Mutating a nanobody against a Methyloceanibacter DUF1565 protein

The target was a DUF1565 domain-containing protein from Methyloceanibacter: MTWYVDPKTGLDSNDGRTPETAFKTLSHAIGAASKGDTVLLAAGAYDQDLPRLVGAARVARVTVGVVGGH

The starting binder was this nanobody, numbered sequentially rather than by an antibody scheme: EVQLVESGGGLVQPGGSLRLSCAASGRTSNIFAMGWYRQAPGKGRELVAGILTLVGSTGYADSVKGRFTISRDNAKNTLYLQMNSLRPEDTAVYYCAFLRLGDGNTLDEAKDYWGQGTLVTVSS

Here is the predicted structure of the unmutated complex.
């Protein structure tokens, strides 16, 4: 399953299933995802996520990519 | 098999500046995130500044915003932290860390790599 994150337009109350209904934070998307899911990141500032990811974060088997279509 | 070597720490007066460097060698492809952490005596390790490399996003701890700048030189695989307007509470061992994804780009196969740390002392 694929989840979408957009720090500009997303809301963590969204369902995360489409670019138009993306989550706001990467941390929220990782919590929603199951093993083998993919999380796609839109361009933007991920200020809320950086303290939780760099250097210490271990997360479930989730593939991370970038939204290819803008 | 990523090796990280920090440099640039030292003793500096309050208000002074230092530039930390973190040279990465070995297998430096698929870096998802990189950052600087610090640990003061008797305290836990805390994030100072970080980069999400896939999207180029940077972030800072509130205590250092406006004073510290994280940057990288992609060609040299080097991460920098420019520290300005240093204060005694910035005294800590500073570590760089890289989070490298595995070949499948999955977070569960990601590995943390840490440097040995470089001491920054801010004292009159």
């Amino acid at each position: 399953m694929t989840w979408y994150v957009d720090p500009k337009t997303g809301l963590d109350s969204n369902d995360g299933r489409t670019p138009e209904t993306a989550f706001k934070t990467l941390s929220h998307a990782i919590g929603a995802a199951s093993k083998g899911d993919t999380v796609l990141l839109a361009a933007g500032a991920y200020d809320q996520d950086l303290p939780r990811l760099v250097g210490a974060a271990r997360v479930a088997r989730v593939t991370v990519g970038v939204v290819g279509g803008h | 098999e990523v090796q990280l070597v920090e440099s640039g720490g030292g003793l500096v007066q309050p208000g002074g500046s230092l530039r930390l460097s973190c040279a990465a060698s070995g297998r430096t492809s698929n870096i998802f995130a990189m950052g600087w952490y610090r640990q003061a005596p008797g305290k836990g390790r805390e994030l100072v500044a970080g980069i999400l490399t896939l999207v180029g996003s940077t972030g800072y701890a509130d205590s250092v915003k406006g004073r510290f700048t994280i940057s990288r030189d992609n060609a040299k695989n080097t991460l920098y932290l420019q520290m300005n307007s240093l204060r005694p509470e910035d005294t800590a061992v500073y570590y760089c860390a890289f989070l490298r994804l595995g070949d499948g780009n999955t977070l569960d196969e990601a590995k943390d790599y840490w440097g040995q740390g470089t001491l920054v002392t801010v004292s009159s």

Every structure and outcome here came from a computer prediction of the interface, and none was measured at the bench.

The first trial made two mutations in the binder's CDR2, L54P and G59T. L54 had only grazed target V64 and V66, and G59 had grazed target D47 and L50. Relative to the start, the pair was predicted to benefit binding, and it became the incumbent, the design to beat. P54 stayed peripheral, while T59 packed against both D47 and L50 and hydrogen-bonded to D47. That plausibly outweighed a lost hydrogen bond from binder S57 to the target's Y46 backbone, though the proline may have contributed too.

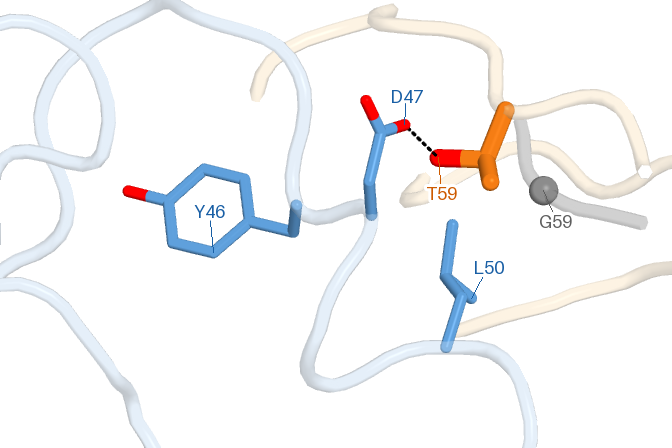
G59T is shown with target Y46, D47 and L50, the old side chain in gray, the new one in orange and the target residues in blue. Only one of the repeated predictions is pictured each time, with dashes for its possible hydrogen bonds; the description keeps to bonds found in a majority of the models.

Trial 2 combined A33V in CDR1 with T106M in CDR3. A33 had brushed target L50, L53 and V54, and T106 had rested on target V62. Against the incumbent, the prediction came out better, and both were kept. V33 now packed against L53 and V54, M106 lay along target R61 and T63, and binder L107 gained packing with V62. Either larger side chain may have helped by filling spare room.

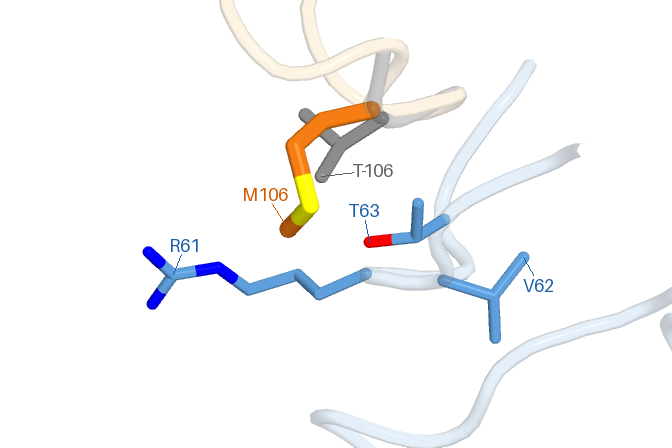
T106M is shown beside target R61, V62 and T63.

Trial 3 introduced L107R and D112N into CDR3. L107 had packed against target I30, V62 and V64, with a backbone hydrogen bond to V62. D112 had touched target V54, hydrogen-bonded to the G55 backbone and formed a salt bridge with R58. Predicted affinity was severely compromised, so the incumbent stayed. No reliable pose emerged, but placing a charge in a hydrophobic patch and neutralizing a salt bridge were both plausible costs.

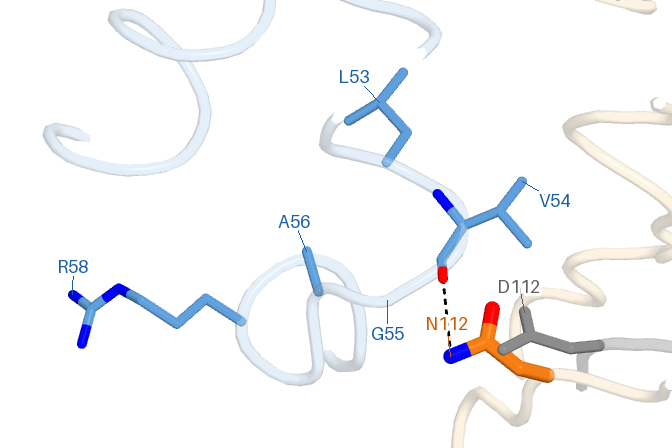
D112N is shown with target L53, V54, G55, A56 and R58.

Trial 4 paired L52Q in CDR2 with K111N in CDR3. L52 had sat against target Y46 and L50, while K111 had skimmed target R58. The mutations made the modelled binder bind far worse and were dropped. Q52 kept those contacts, added target A45 and hydrogen-bonded to the G44 and Y46 backbones, while N111 had no steady partner. However, binder V55 left target L41, and binder S57 lost its own bond to G44. The new polar contacts may have come at the neighbors' expense.

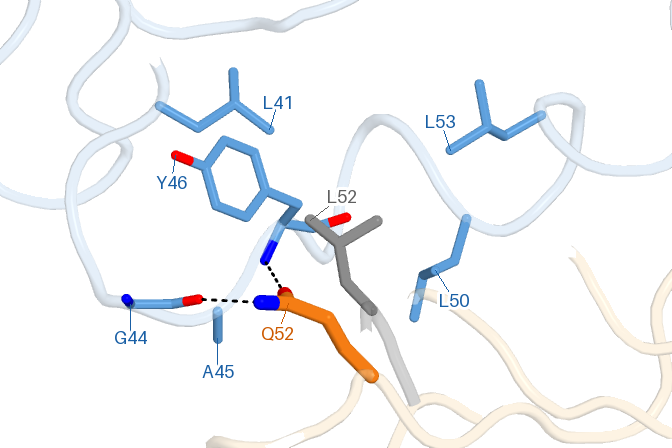
L52Q is shown among target L41, G44, A45, Y46, L50 and L53.

Trial 5 tried L52P with the CDR3 mutation L99I. L52 had leaned on target Y46 and L50, and L99 on target L53 and R58. The variant's computed binding trailed the incumbent's by a wide margin, and it was set aside. Its pose was too uncertain to read. Proline might have distorted CDR2, or isoleucine, which branches closer to the backbone, might have fitted poorly.

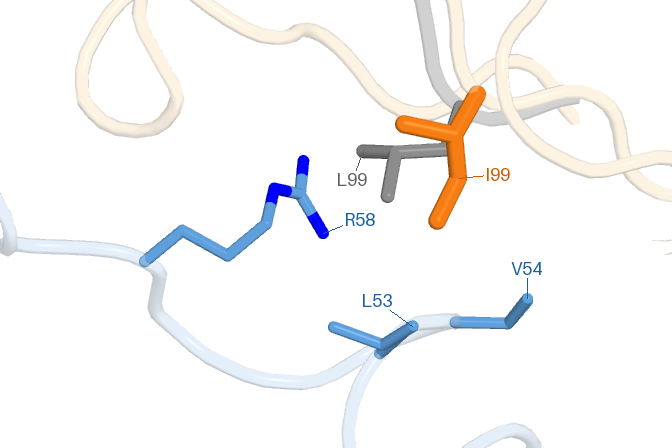
L99I is shown with target L53, V54 and R58.

Trial 6 made a single mutation, T53V, at a CDR2 position with no steady target contact. With it in place, the binder was predicted to outbind the incumbent, and it was carried forward. V53 made no steady contact either, so the interface offered no explanation. Swapping a hydroxyl for a methyl group may have settled the loop internally.

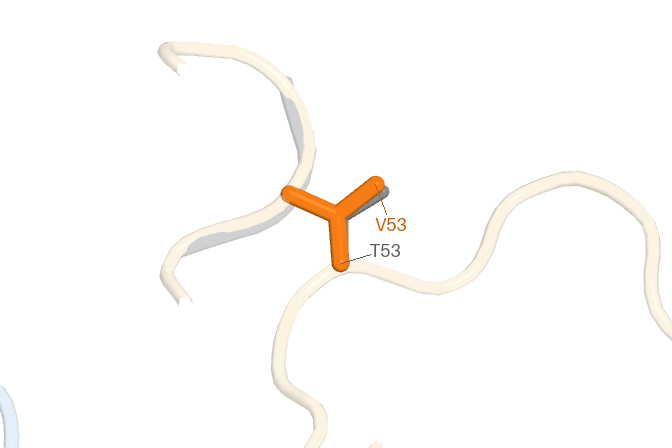
T53V is shown with no target residue close enough to draw.

Trial 7 joined L52V to N105M in CDR3. L52 had packed against target Y46 and L50, and N105 had shared a backbone hydrogen bond with target V64. The pair was predicted to be strongly detrimental and was discarded. Both new residues kept those contacts, but binder V33, A110 and D112 lost their packing with target L53, R58 and V54, respectively. Perhaps the shorter valine shifted how the whole binder sat.

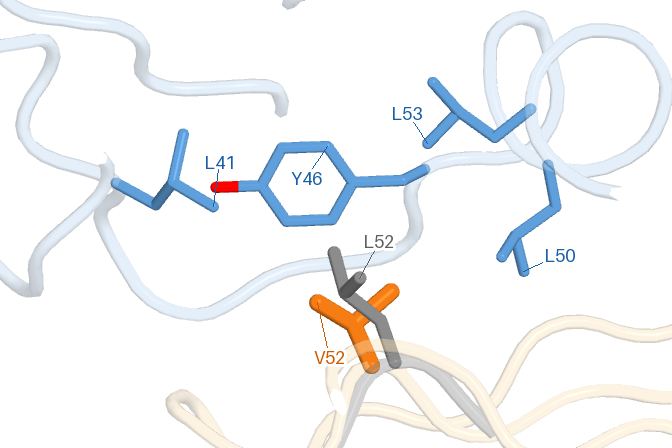
L52V is shown beside target L41, Y46, L50 and L53.

Trial 8 took N105M again, now with E109G, also in CDR3. N105 had held target V64 through its backbone, and E109 had no regular target partner. The computed comparison came out better, giving a new incumbent. M105 kept the backbone bond, G109 stayed out of contact, and binder D108 lost packing with target A60, none of which explained the gain. The result did point to L52V as the likelier problem in trial 7.

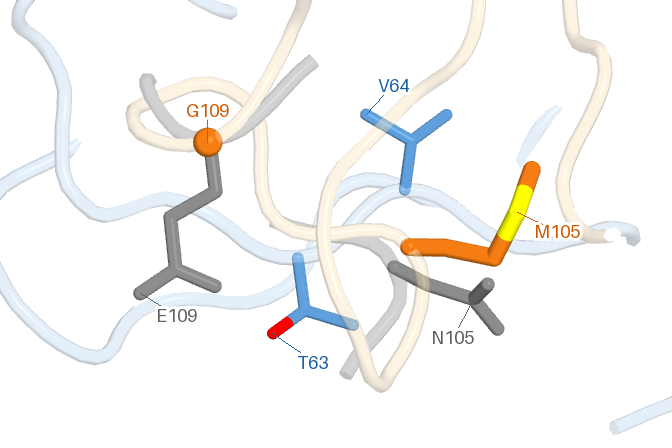
N105M and E109G are shown with target T63 and V64.

Trial 9 made T59G and M106S. T59 had hydrogen-bonded to target D47 and packed against D47 and L50, while M106 had covered target R61 and T63. Expected affinity was reduced, and neither mutation was kept. Both smaller residues only brushed the target, and binder L99 lost target R58, although binder F32 gained target L53. The loss of side-chain reach seemed the likely cause.

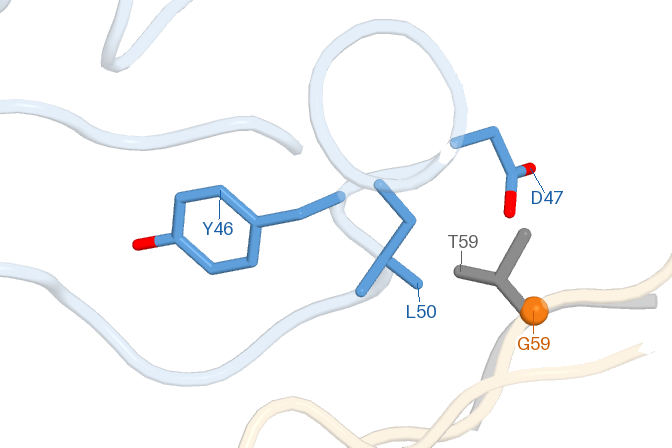
T59G is shown next to target Y46, D47 and L50.

Trial 10 put I31T in CDR1 and G56D in CDR2, replacing residues that had no steady target contact. In the prediction, they made the nanobody bind far worse, and the incumbent stood. Neither new residue engaged the target. Yet binder F32 traded target L26 and L41 for V54, binder V33 lost target L53, and binder S57 gained contact with target Y46. This suggested an indirect disturbance of CDR1's hydrophobic packing.

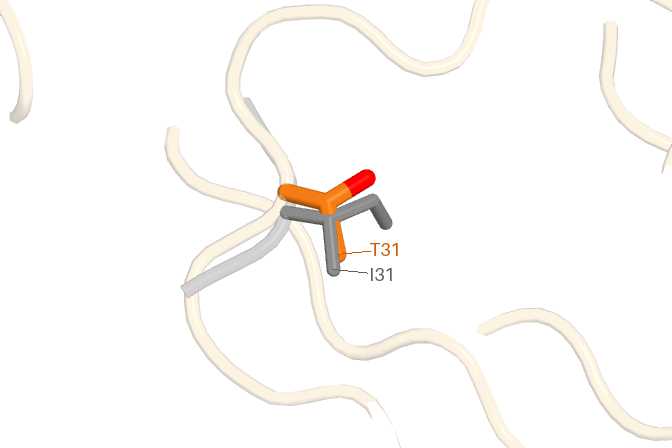
I31T is shown with no target residue within drawing range.

Trial 11 combined I51L and T59A in CDR2. I51 had grazed target L50, and T59 had supplied its packing and its hydrogen bond to target D47. Modelled binding fell far behind the incumbent's, and the pair was dropped. L51 remained marginal, while A59 still packed against D47 and L50 but lacked the hydrogen bond. The missing hydroxyl probably mattered, but the glycine variant in trial 9 had suffered less, so I51L may have added to the cost.

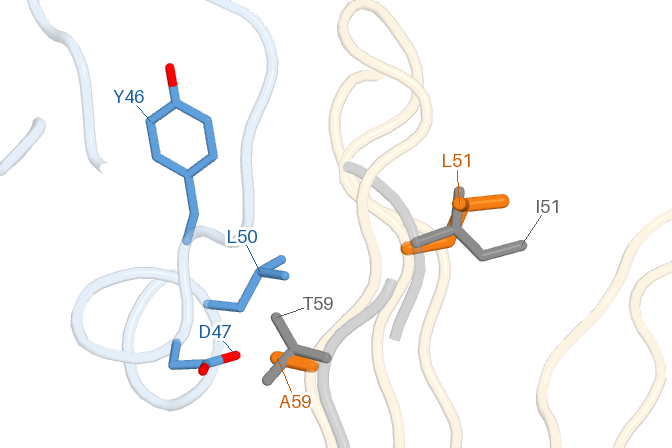
T59A and I51L are shown with target Y46, D47 and L50.

Trial 12 placed L101K and K111Y in CDR3. L101 had rested on target V64, and K111 had lightly touched target R58. With these in place, the binder was predicted to underperform the incumbent badly, and it was not kept. Neither replacement found a steady partner. Binder L99 and A110 also came off R58, and binder L107 lost packing with target V62. Trading a hydrophobic contact for a charge may have loosened the loop, though the tyrosine could have shared the blame.

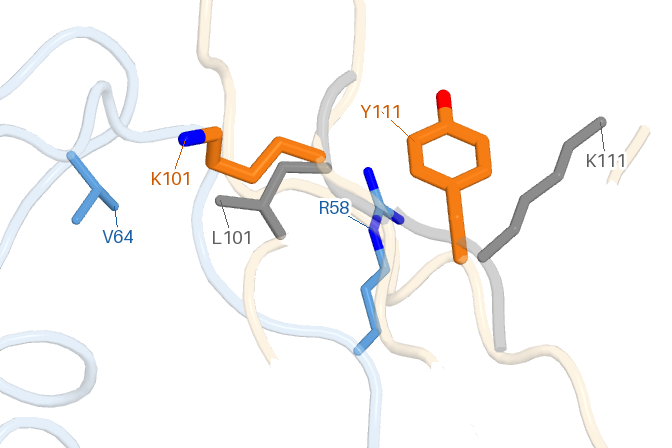
L101K and K111Y are shown with target R58 and V64.

Trial 13 tested T58S in CDR2 with A110V in CDR3. Binder T58 had skimmed target A45 and D47, and A110 had nestled against target R58. The mutations were predicted to be very harmful to binding and were rejected. V110 hardly touched R58, and binder D112 lost both its salt bridge to that arginine and its packing with target V54. The bulkier valine may have disrupted the close fit around R58.

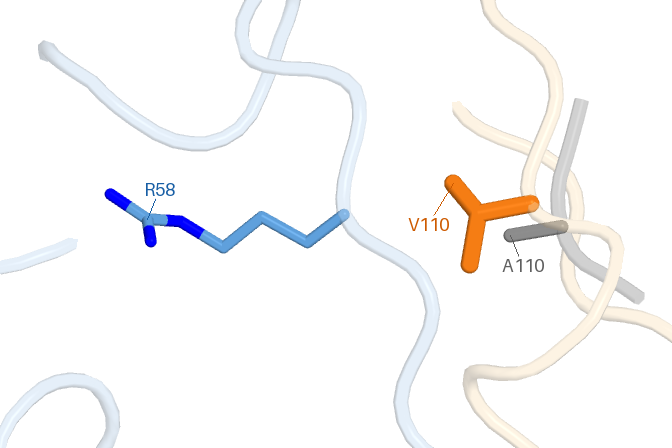
A110V is shown beside target R58.

Trial 14 made V33L and D108W. V33 had packed against target L50, L53 and V54. D108, in CDR3, had touched target V59 and R61, with a backbone hydrogen bond to A60 and a salt bridge to R61. The computed result was far worse, leaving the incumbent unchanged. L33 retained only L50, W108 kept everything but the salt bridge, and binder M106 slid from target T63 to V62. A poorer hydrophobic fit, the missing charge or both could have been responsible.

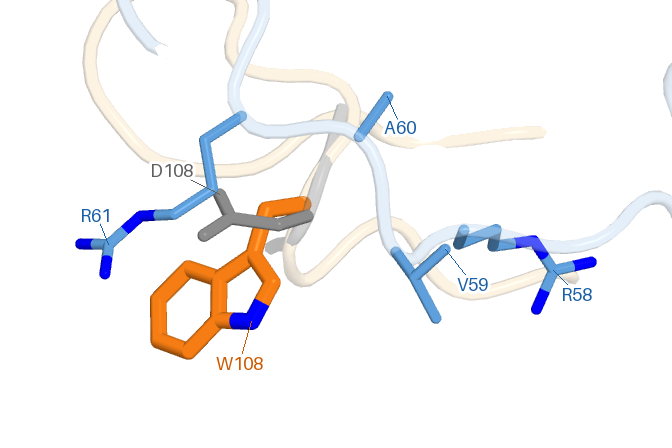
D108W is shown with target R58, V59, A60 and R61.

Trial 15 paired L99S with D108E. L99 had lain against target L53 and R58, and D108 had engaged target V59 through R61. Predicted affinity was weakened, and the pair was left behind. E108 preserved the aspartate's contacts, including the salt bridge, whereas S99 merely grazed target V54. Binder F32 also exchanged target L41 for L53, and binder M106 lost target T63. Removing the leucine looked like the more probable cause.

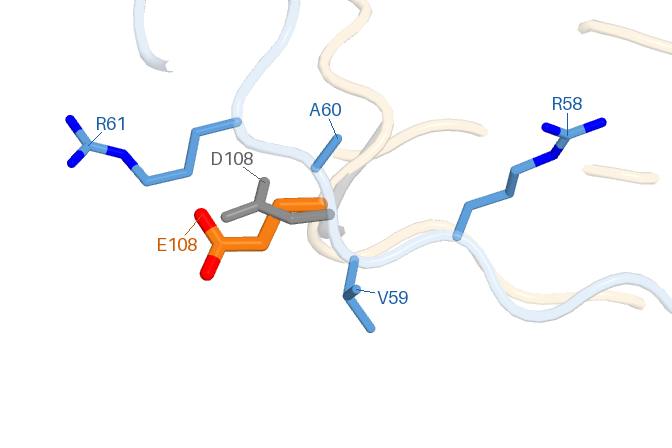
D108E is shown alongside target R58, V59, A60 and R61.

Trial 16 introduced M105L and M106T. M105 had made the backbone bond to target V64, and M106 had spanned target R61 and T63. The mutations made the modelled nanobody bind worse and were not adopted. L105 kept the bond, but T106 packed only against target V62. As in trials 2 and 9, the design with methionine at 106 did better, suggesting that its length helped, although that position was never changed alone.

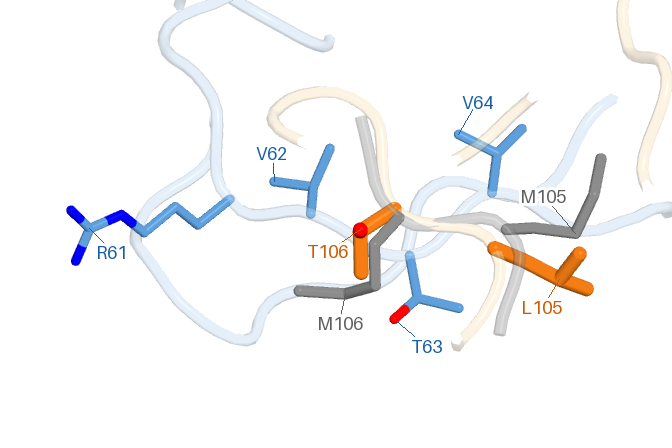
M105L and M106T are shown with target R61, V62, T63 and V64.

The best design overall was the incumbent from trial 8, carrying A33V, T53V, L54P, G59T, N105M, T106M and E109G: EVQLVESGGGLVQPGGSLRLSCAASGRTSNIFVMGWYRQAPGKGRELVAGILVPVGSTTYADSVKGRFTISRDNAKNTLYLQMNSLRPEDTAVYYCAFLRLGDGMMLDGAKDYWGQGTLVTVSS

It was predicted to bind far better than the start, with moderate confidence in its interface.

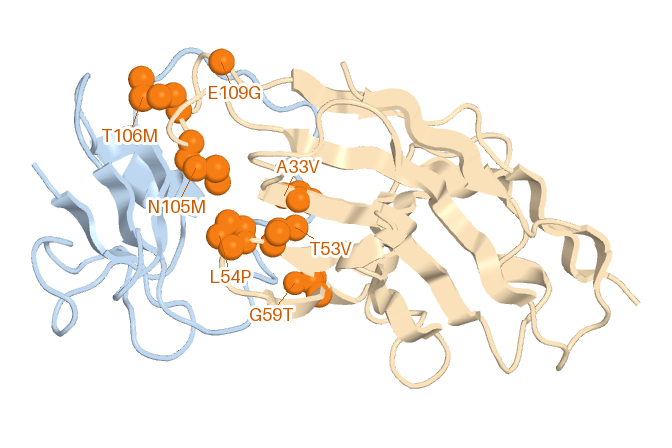
The final complex is shown with the target in pale blue, the binder in pale orange and the side chains that differ from the start as orange spheres.

So what did this target want? The predictions favored well-fitted hydrophobic side chains: binder F32 against target L26, L41 and V64, a compact valine at binder 33 against target L50, L53 and V54, and leucines at binder 52, 99, 101 and 107. Binder V55 and framework Y37, L47 and W114 extended that surface. They also favored CDR3 backbone bonds to target A60, V62 and V64, acidic side chains at binder 108 and 112 facing target R61 and R58, a long side chain at 106, a small one at 110, and threonine at 59 to hydrogen-bond with target D47.

The predictions disfavored replacing binder L52, putting polar or charged groups in place of the contacting leucines, and giving up either salt bridge. Since most mutations came in pairs, these preferences remained inferences. Even positions without target contacts deserved care, because changing them moved predicted binding in both directions.